Fitting a nanobody to the sulfur carrier protein ThiS

The site on ThiS, a sulfur carrier protein from Pseudomonadota, poses a problem of mixed chemistry. Greasy side chains on its strands lie beside polar loops, a charged helix residue and a glycine-tipped tail. A binder has to cover the greasy parts without leaving polar groups buried and unpaired. Every structure and effect described here is a computational prediction, judged at the binding interface, and none is measured.

The target sequence is: MTATDTEPTTITITITVNGSPETTSARTLQAWVDARGVPPAALATAVNGNFVPRSQRAQQPLAEGDTILTFQPIEGG

The starting nanobody is: QVQLQESGGGLVQAGGSLRLSCAASGRTDSIDAVAWFRQTPGKEREFVAAILLKDGVTLYADSVKGRLTISRGNAKNTVSLQMNVLKPDDTAVYYCAAIRFIRGENYSYWGQGTQVTVSS

Here is the predicted structure of the unmutated complex.
Amino acid sequence: MTATDTEPTTITITITVNGSPETTSARTLQAWVDARGVPPAALATAVNGNFVPRSQRAQQPLAEGDTILTFQPIEGG
Amino acid sequence: QVQLQESGGGLVQAGGSLRLSCAASGRTDSIDAVAWFRQTPGKEREFVAAILLKDGVTLYADSVKGRLTISRGNAKNTVSLQMNVLKPDDTAVYYCAAIRFIRGENYSYWGQGTQVTVSS
């Protein structure tokens, strides 16, 4: 057994985030948020026009062609 | 260089209604969305509703869906938040934010806030 058998099975998809295309291997909205490093408590998110609360992000799958919108409260004001 | 001014807050009894307004001035031609957030003492700001200005798509937090309606106002560069069937839990300072999306990142300009108080 010497063949390269470590080819990743990671599937990437193309999604649109705030109007810009990007690729991701995240399977859920929570995984996507975690990869960006944004504090999740400060972030509001929607997938395909539907609001996804923080507590439900782990159950929100991402698929090819999905759109994500983010809205962050900015300190100040 | 966007300035926002909220108005329409006040004191109302539970079950009542208020209409908040968010007027934008300055460089408003590049705003992608207007959102409302609210904040109670000791808690983080909480998303309420947003409207995408290009296509009119609206988004609502679950806690307000069916009771609050975000829409473009009749006045130029104005967004309204119609608030019906208000509950004491809706008591907060309401902030509007003008949002630009640049290369997938979110950039926000905030108003000064308007107080909404719902008495039981």

Both chains are numbered sequentially, with no antibody numbering scheme. At the start, the binder's F37, F47, A50, L59 and I99 surround the target's F71, while its CDR3 loop reaches the target's N18, R36 and T70. Each variant mutates the running best, initially this starting design.

What happens with T to K at position 58, in CDR2, and G to M at position 104, in CDR3? The variant is less likely to bind, by the model. T58 has no steady contact, while the backbone of G104 hydrogen bonds to the target's N18 and S20. The variant cannot be placed reliably. Methionine may crowd that close approach, but the two mutations cannot be separated.

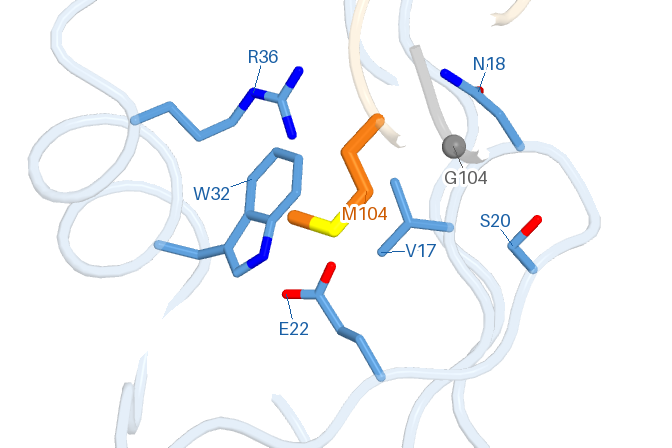
G to M at position 104 near the target's N18, S20 and R36, with the old side chain gray, the new one orange and target residues blue. Each close-up shows one of several predicted models, with close polar atoms joined by dashes; the discussion ignores those that don't recur across predictions.

How does F to S at position 101, in CDR3, fare? The calculation strongly disfavors it. F101 rests against the target's N18 and L69, and with serine no dependable complex emerges. A small hydroxyl side chain probably cannot replace the ring's broad surface.

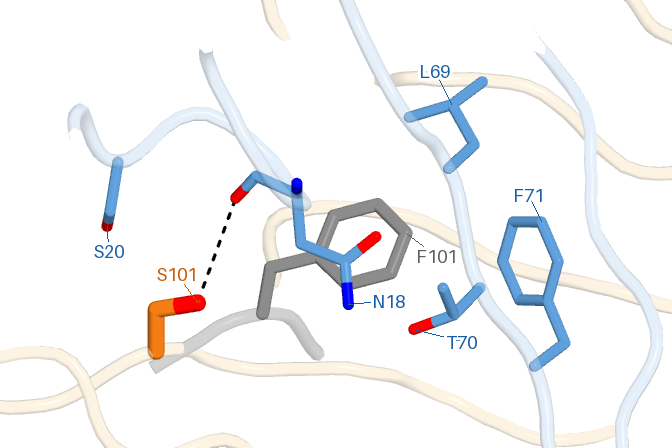
F to S at position 101, with the target's N18, L69 and F71.

What about A to V at position 33, in CDR1, with L to Y at position 52, in CDR2? By the model, binding becomes far less likely. A33 only grazes the target's F71, and L52 lies against the target's L69. The variant's placement is uncertain. Both mutations add bulk, and either could be responsible.

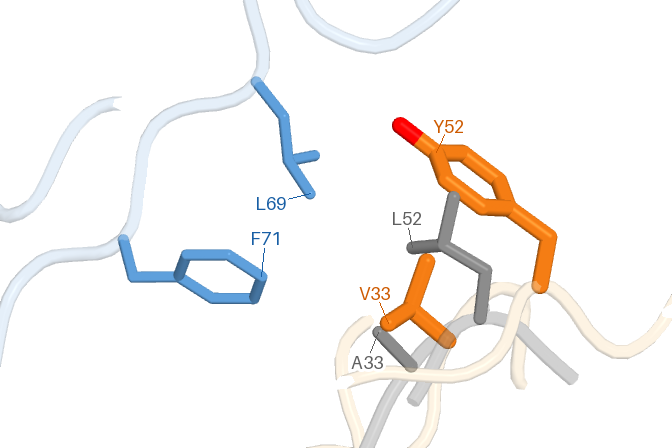
A to V at position 33 and L to Y at position 52, with the target's L69 and F71.

What follows from L to V at position 59, in CDR2, and E to W at position 105, in CDR3? The pair is favored by the calculation and becomes the running best. L59 touches the target's A46, G49, N50 and F71, whereas the shorter valine sits against A46 and F51. E105 gives up a salt bridge with the target's R36, and tryptophan lies against R36 and V38 instead. The binder's G104 gains a backbone hydrogen bond to R36, while its F101 leaves the target's L69. An aromatic face can pair well with arginine, though neither mutation can be credited alone.

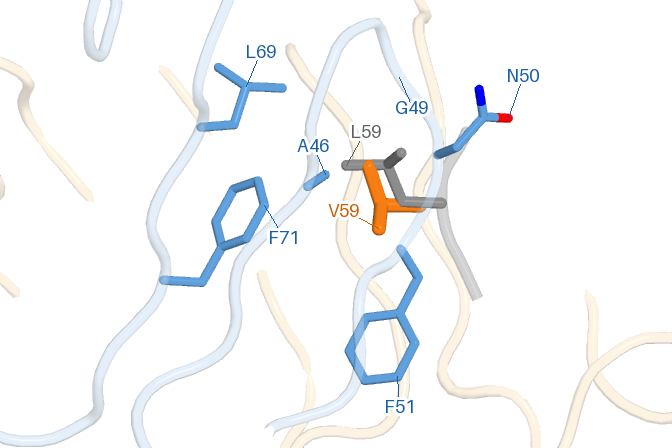
L to V at position 59, with the target's A46, G49, N50, F51 and F71.

What does A to W at position 50, in CDR2, do? It makes binding far less likely, by the model. Alanine touches just the target's F71, while tryptophan also reaches A44, T45, A46, L69 and T70. However, the binder's F47 loses the target's F71, and its A61 loses the target's F51. The large ring seems to disturb the surrounding fit, so more contact need not mean a better interface.

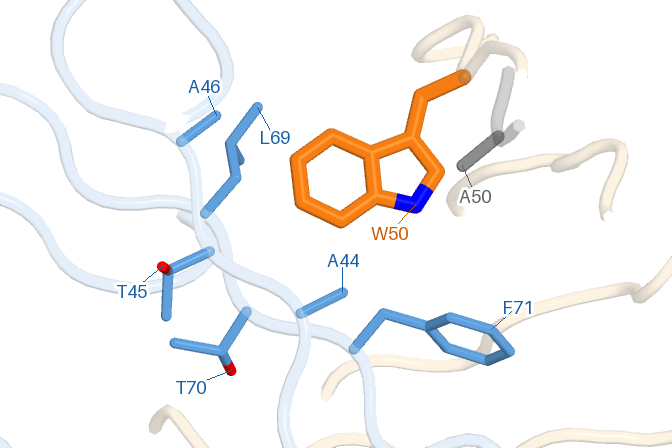
A to W at position 50, with the target's A44, A46, L69 and F71.

How about S to N at position 108, in CDR3? The calculation favors it, and N108 joins the running best. Both side chains hydrogen bond to the backbone of the target's Q72, and a salt bridge from the binder's E44 to the target's R54 disappears. These contacts do not explain the gain, though the longer amide may reach the backbone more comfortably.

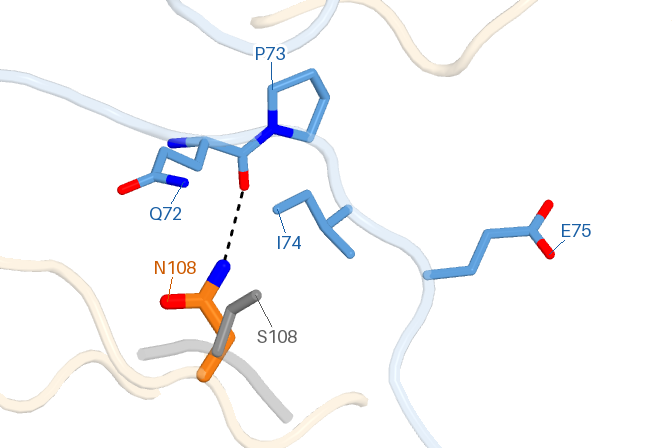
S to N at position 108, with the target's Q72, P73 and I74.

And V to T at position 59? This variant is less likely to bind, by the model. In the running best, V59 touches the target's A46, G49, F51 and F71, and threonine keeps only F51 and F71. The shapes are similar, so the likely cost is a hydroxyl replacing a methyl on a nonpolar patch.

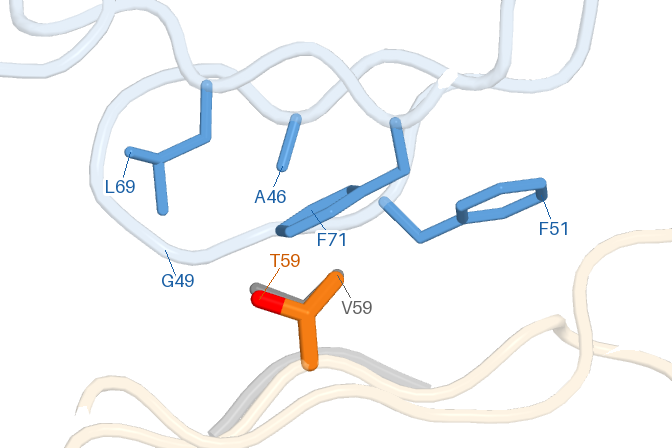
V to T at position 59, with the target's A46, G49, F51 and F71.

What does L to Y at position 52 do alone? It is strongly disfavored by the calculation. Leucine's contact with the target's L69 goes, and tyrosine merely brushes the target's N18 and G19. The binder's V59 also loses the target's F71. The longer, rigid ring apparently cannot sit where leucine does.

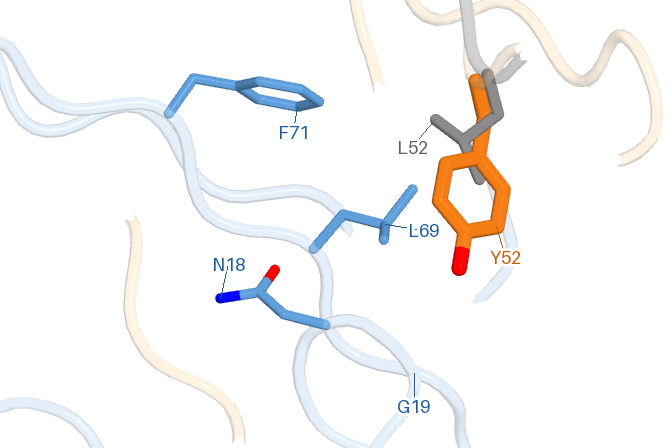
L to Y at position 52, with the target's N18, G19 and L69.

What comes of V to W at position 59? By the model, the variant is much less likely to bind. Valine's fit against the target's A46, G49, F51 and F71 gives way to an unresolved complex. Tryptophan is hydrophobic too, but probably too large here.

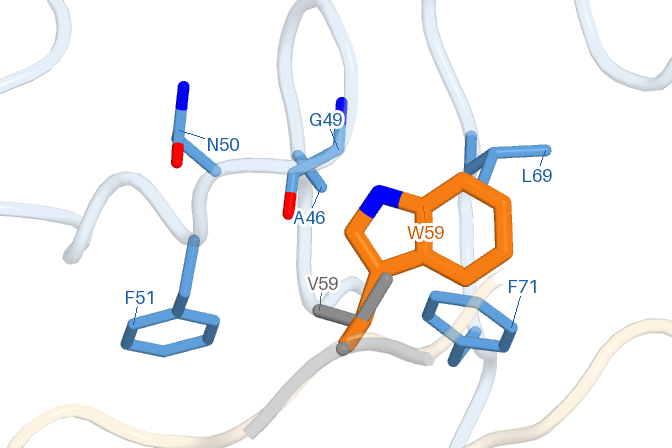
V to W at position 59, laid onto the earlier design's pose, with the target's A46, F51 and F71.

How do V to L at position 59 and W to G at position 105 fare together? The calculation disfavors them heavily. Leucine trades the target's F51 for N50. Glycine gives up tryptophan's contacts with the target's R36 and V38 and makes a backbone hydrogen bond to the target's N18, which the binder's G104 loses. Removing the ring is a plausible cause, but it is not tested alone.

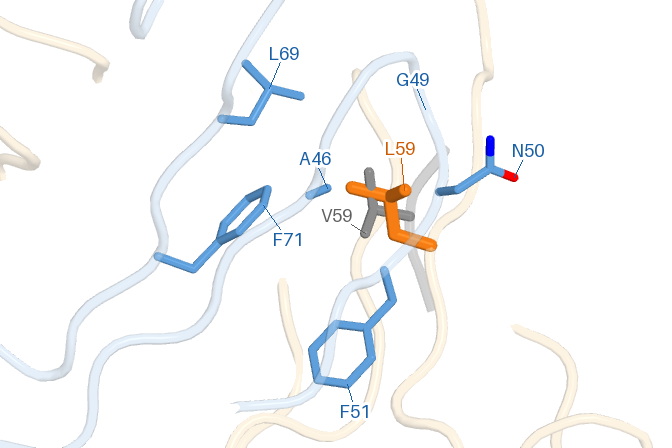
V to L at position 59, with the target's A46, N50 and F51.

What about F to N at position 101? Binding is far less likely, by the model. F101 leans on the target's N18, and with asparagine the binder finds no reliable position. As with serine, a smaller polar group seems a poor substitute for the ring, even beside a polar partner.

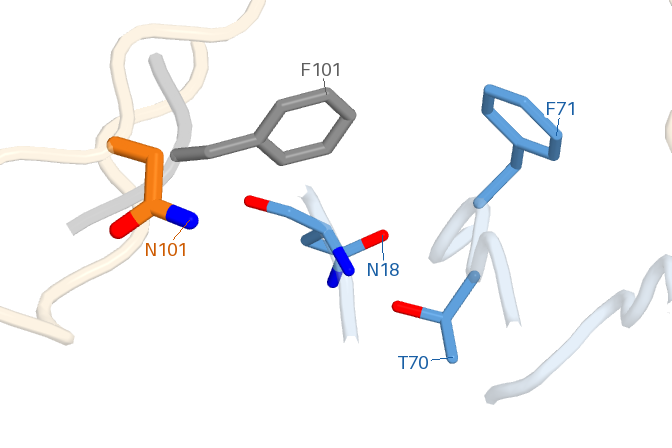
F to N at position 101, laid onto the earlier design's pose, with the target's N18, T70 and F71.

What happens with L to F at position 52 and N to H at position 106, in CDR3? This pair is strongly disfavored by the calculation. L52 meets the target's L69, while N106 hydrogen bonds to the side chain and backbone of the target's T70 and touches Q72. The variant's arrangement is uncertain, and either new ring might spoil the fit.

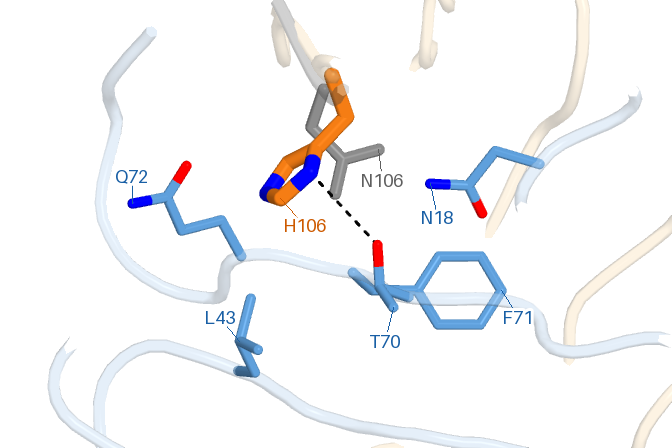
N to H at position 106, with the target's N18, T70 and Q72.

What results from V to L at position 59 with G to N at position 104? The variant is less likely to bind, by the model. Leucine swaps the target's G49 for N50. N104 touches the target's W32 but lacks glycine's backbone hydrogen bonds to N18 and R36. The binder's R103 takes over bonding to N18, and its W105 loses R36. The loop appears to rearrange, though blame cannot be assigned to one mutation.

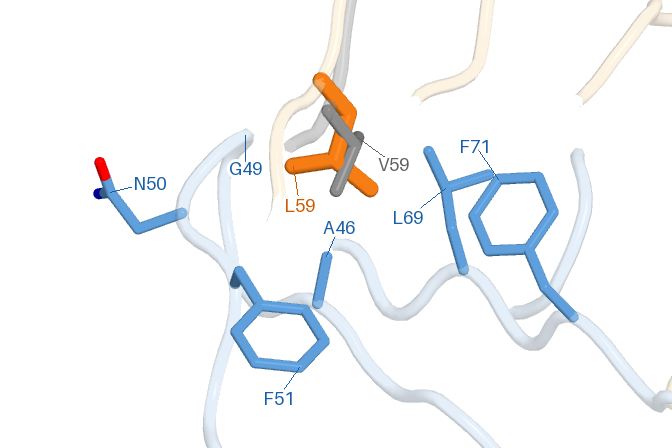
V to L at position 59, with the target's G49, N50 and F71.

How does V to S at position 59 turn out? The calculation strongly disfavors it. Valine covers the target's A46, G49, F51 and F71, while serine yields no trustworthy complex. It is polar like threonine and smaller still, which may explain the steeper decline.

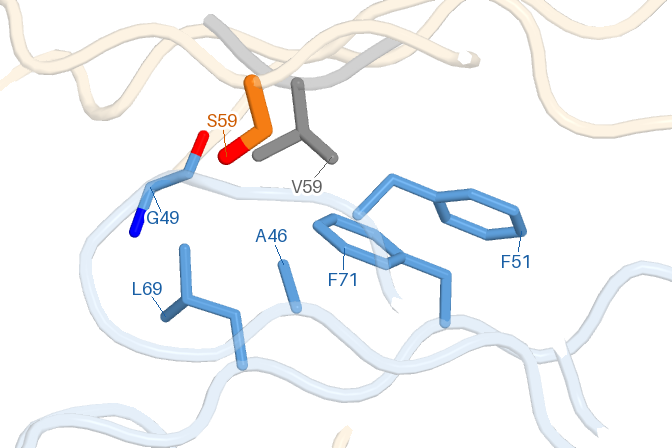
V to S at position 59, with the target's A46, G49, F51 and F71.

What about V to K at position 59 with I to Y at position 99, in CDR3? By the model, binding is much less likely. Both original side chains touch the target's F71, and the variant cannot be positioned with confidence. A charge on the greasy patch or a bulkier ring beside F71 could each be at fault.

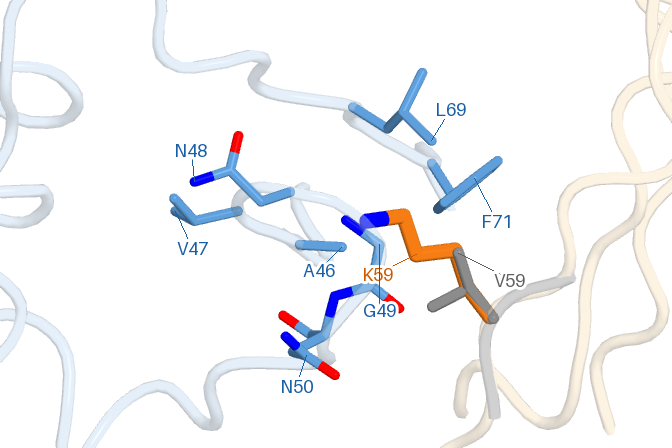
V to K at position 59, laid onto the earlier design's pose, with the target's A46, N48 and F71.

What does A to Q at position 35, in CDR1, do? The variant is more likely to bind, by the model, and becomes the running best. Alanine hardly reaches the target's F71, while glutamine hydrogen bonds to the backbone of the target's Q72. The binder's N106 also gains a hydrogen bond to the target's N18. The longer amide probably supplies a partner to a backbone group beyond alanine's reach.

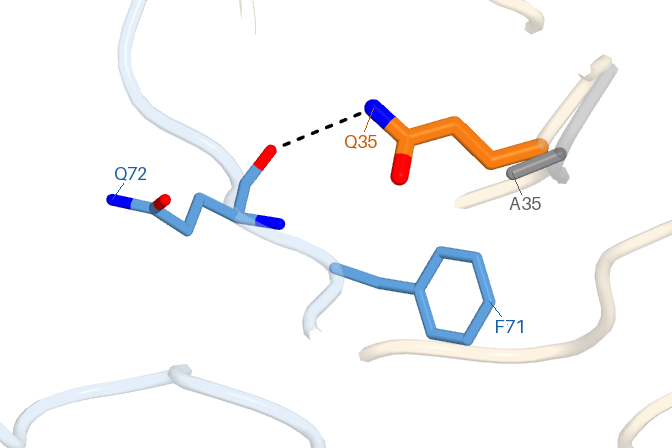
A to Q at position 35, with the target's F71 and Q72.

And G to H at position 104? It is heavily disfavored by the calculation. Histidine keeps the backbone hydrogen bonds to the target's N18 and R36 and adds side-chain contact with R36. Yet the binder's W105 loses R36, and its N106 loses a hydrogen bond to the target's T70. A side chain here seems to unsettle its neighbors.

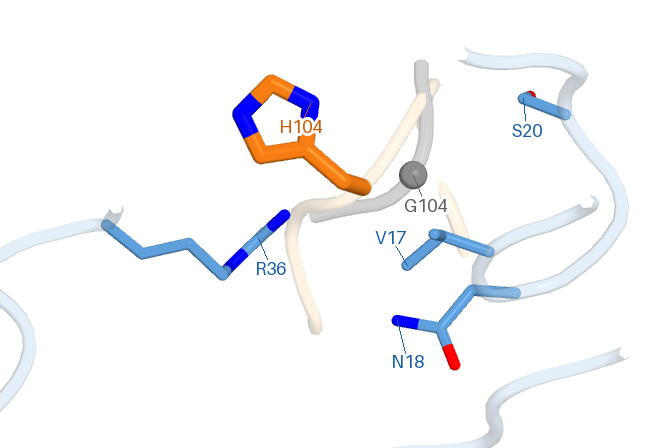
G to H at position 104, with the target's N18, S20 and R36.

What follows from N to L at position 106? The model makes binding far less likely. Asparagine hydrogen bonds to the target's N18 and T70, while leucine only rests against the target's F71. It is similar in size but cannot hydrogen bond through its side chain, which probably accounts for the loss.

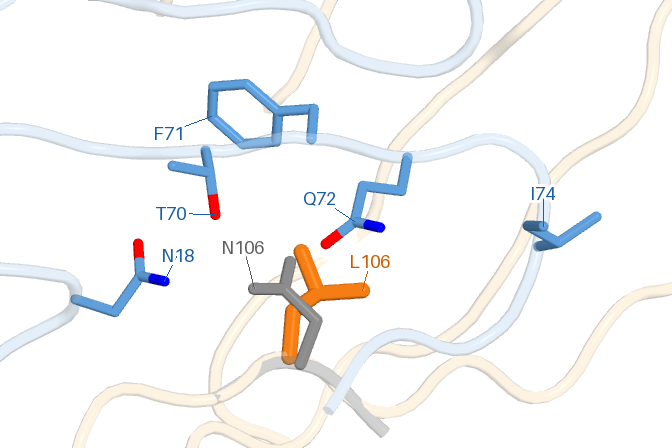
N to L at position 106, with the target's N18, T70 and F71.

How do F to L at position 101 and N to L at position 108 fare? The calculation strongly disfavors the pair. F101 lies against the target's N18, and N108 now hydrogen bonds to the backbone of the target's Q72 and I74. No dependable complex forms in the prediction, perhaps through losing the ring, the amide or both.

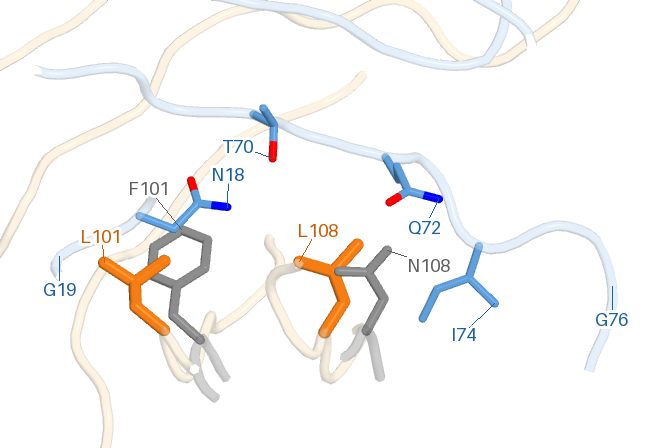
F to L at position 101 and N to L at position 108, with the target's N18, Q72 and I74.

The overall best design carries Q35, V59, W105 and N108. By the model, it is far more likely to bind than the start, and its interface is predicted with confidence.

Its sequence is: QVQLQESGGGLVQAGGSLRLSCAASGRTDSIDAVQWFRQTPGKEREFVAAILLKDGVTVYADSVKGRLTISRGNAKNTVSLQMNVLKPDDTAVYYCAAIRFIRGWNYNYWGQGTQVTVSS

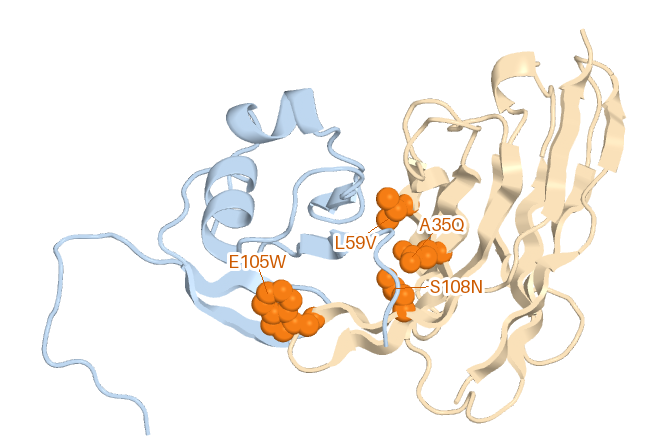
The final complex, with the target pale blue, the binder pale orange and side chains that differ from the start as orange spheres.

So what does this target want? The predictions favor a snug nonpolar cover over its A46, F51, L69 and F71, supplied by the binder's F37, F47, A50, L52, V59 and I99. Position 50 does better small, 52 as leucine and 59 as valine. Around that cover, they favor binder amides at 35, 106 and 108, pairing with the target's N18, T70 and the backbone of Q72 and I74. In CDR3, they favor phenylalanine at 101 against the target's N18, glycine at 104 and, with less direct evidence, tryptophan at 105 against the target's R36. They disfavor large rings at binder positions 50, 52 and 59, polar groups at 59 and 101, added bulk at 104 and a greasy side chain at 106.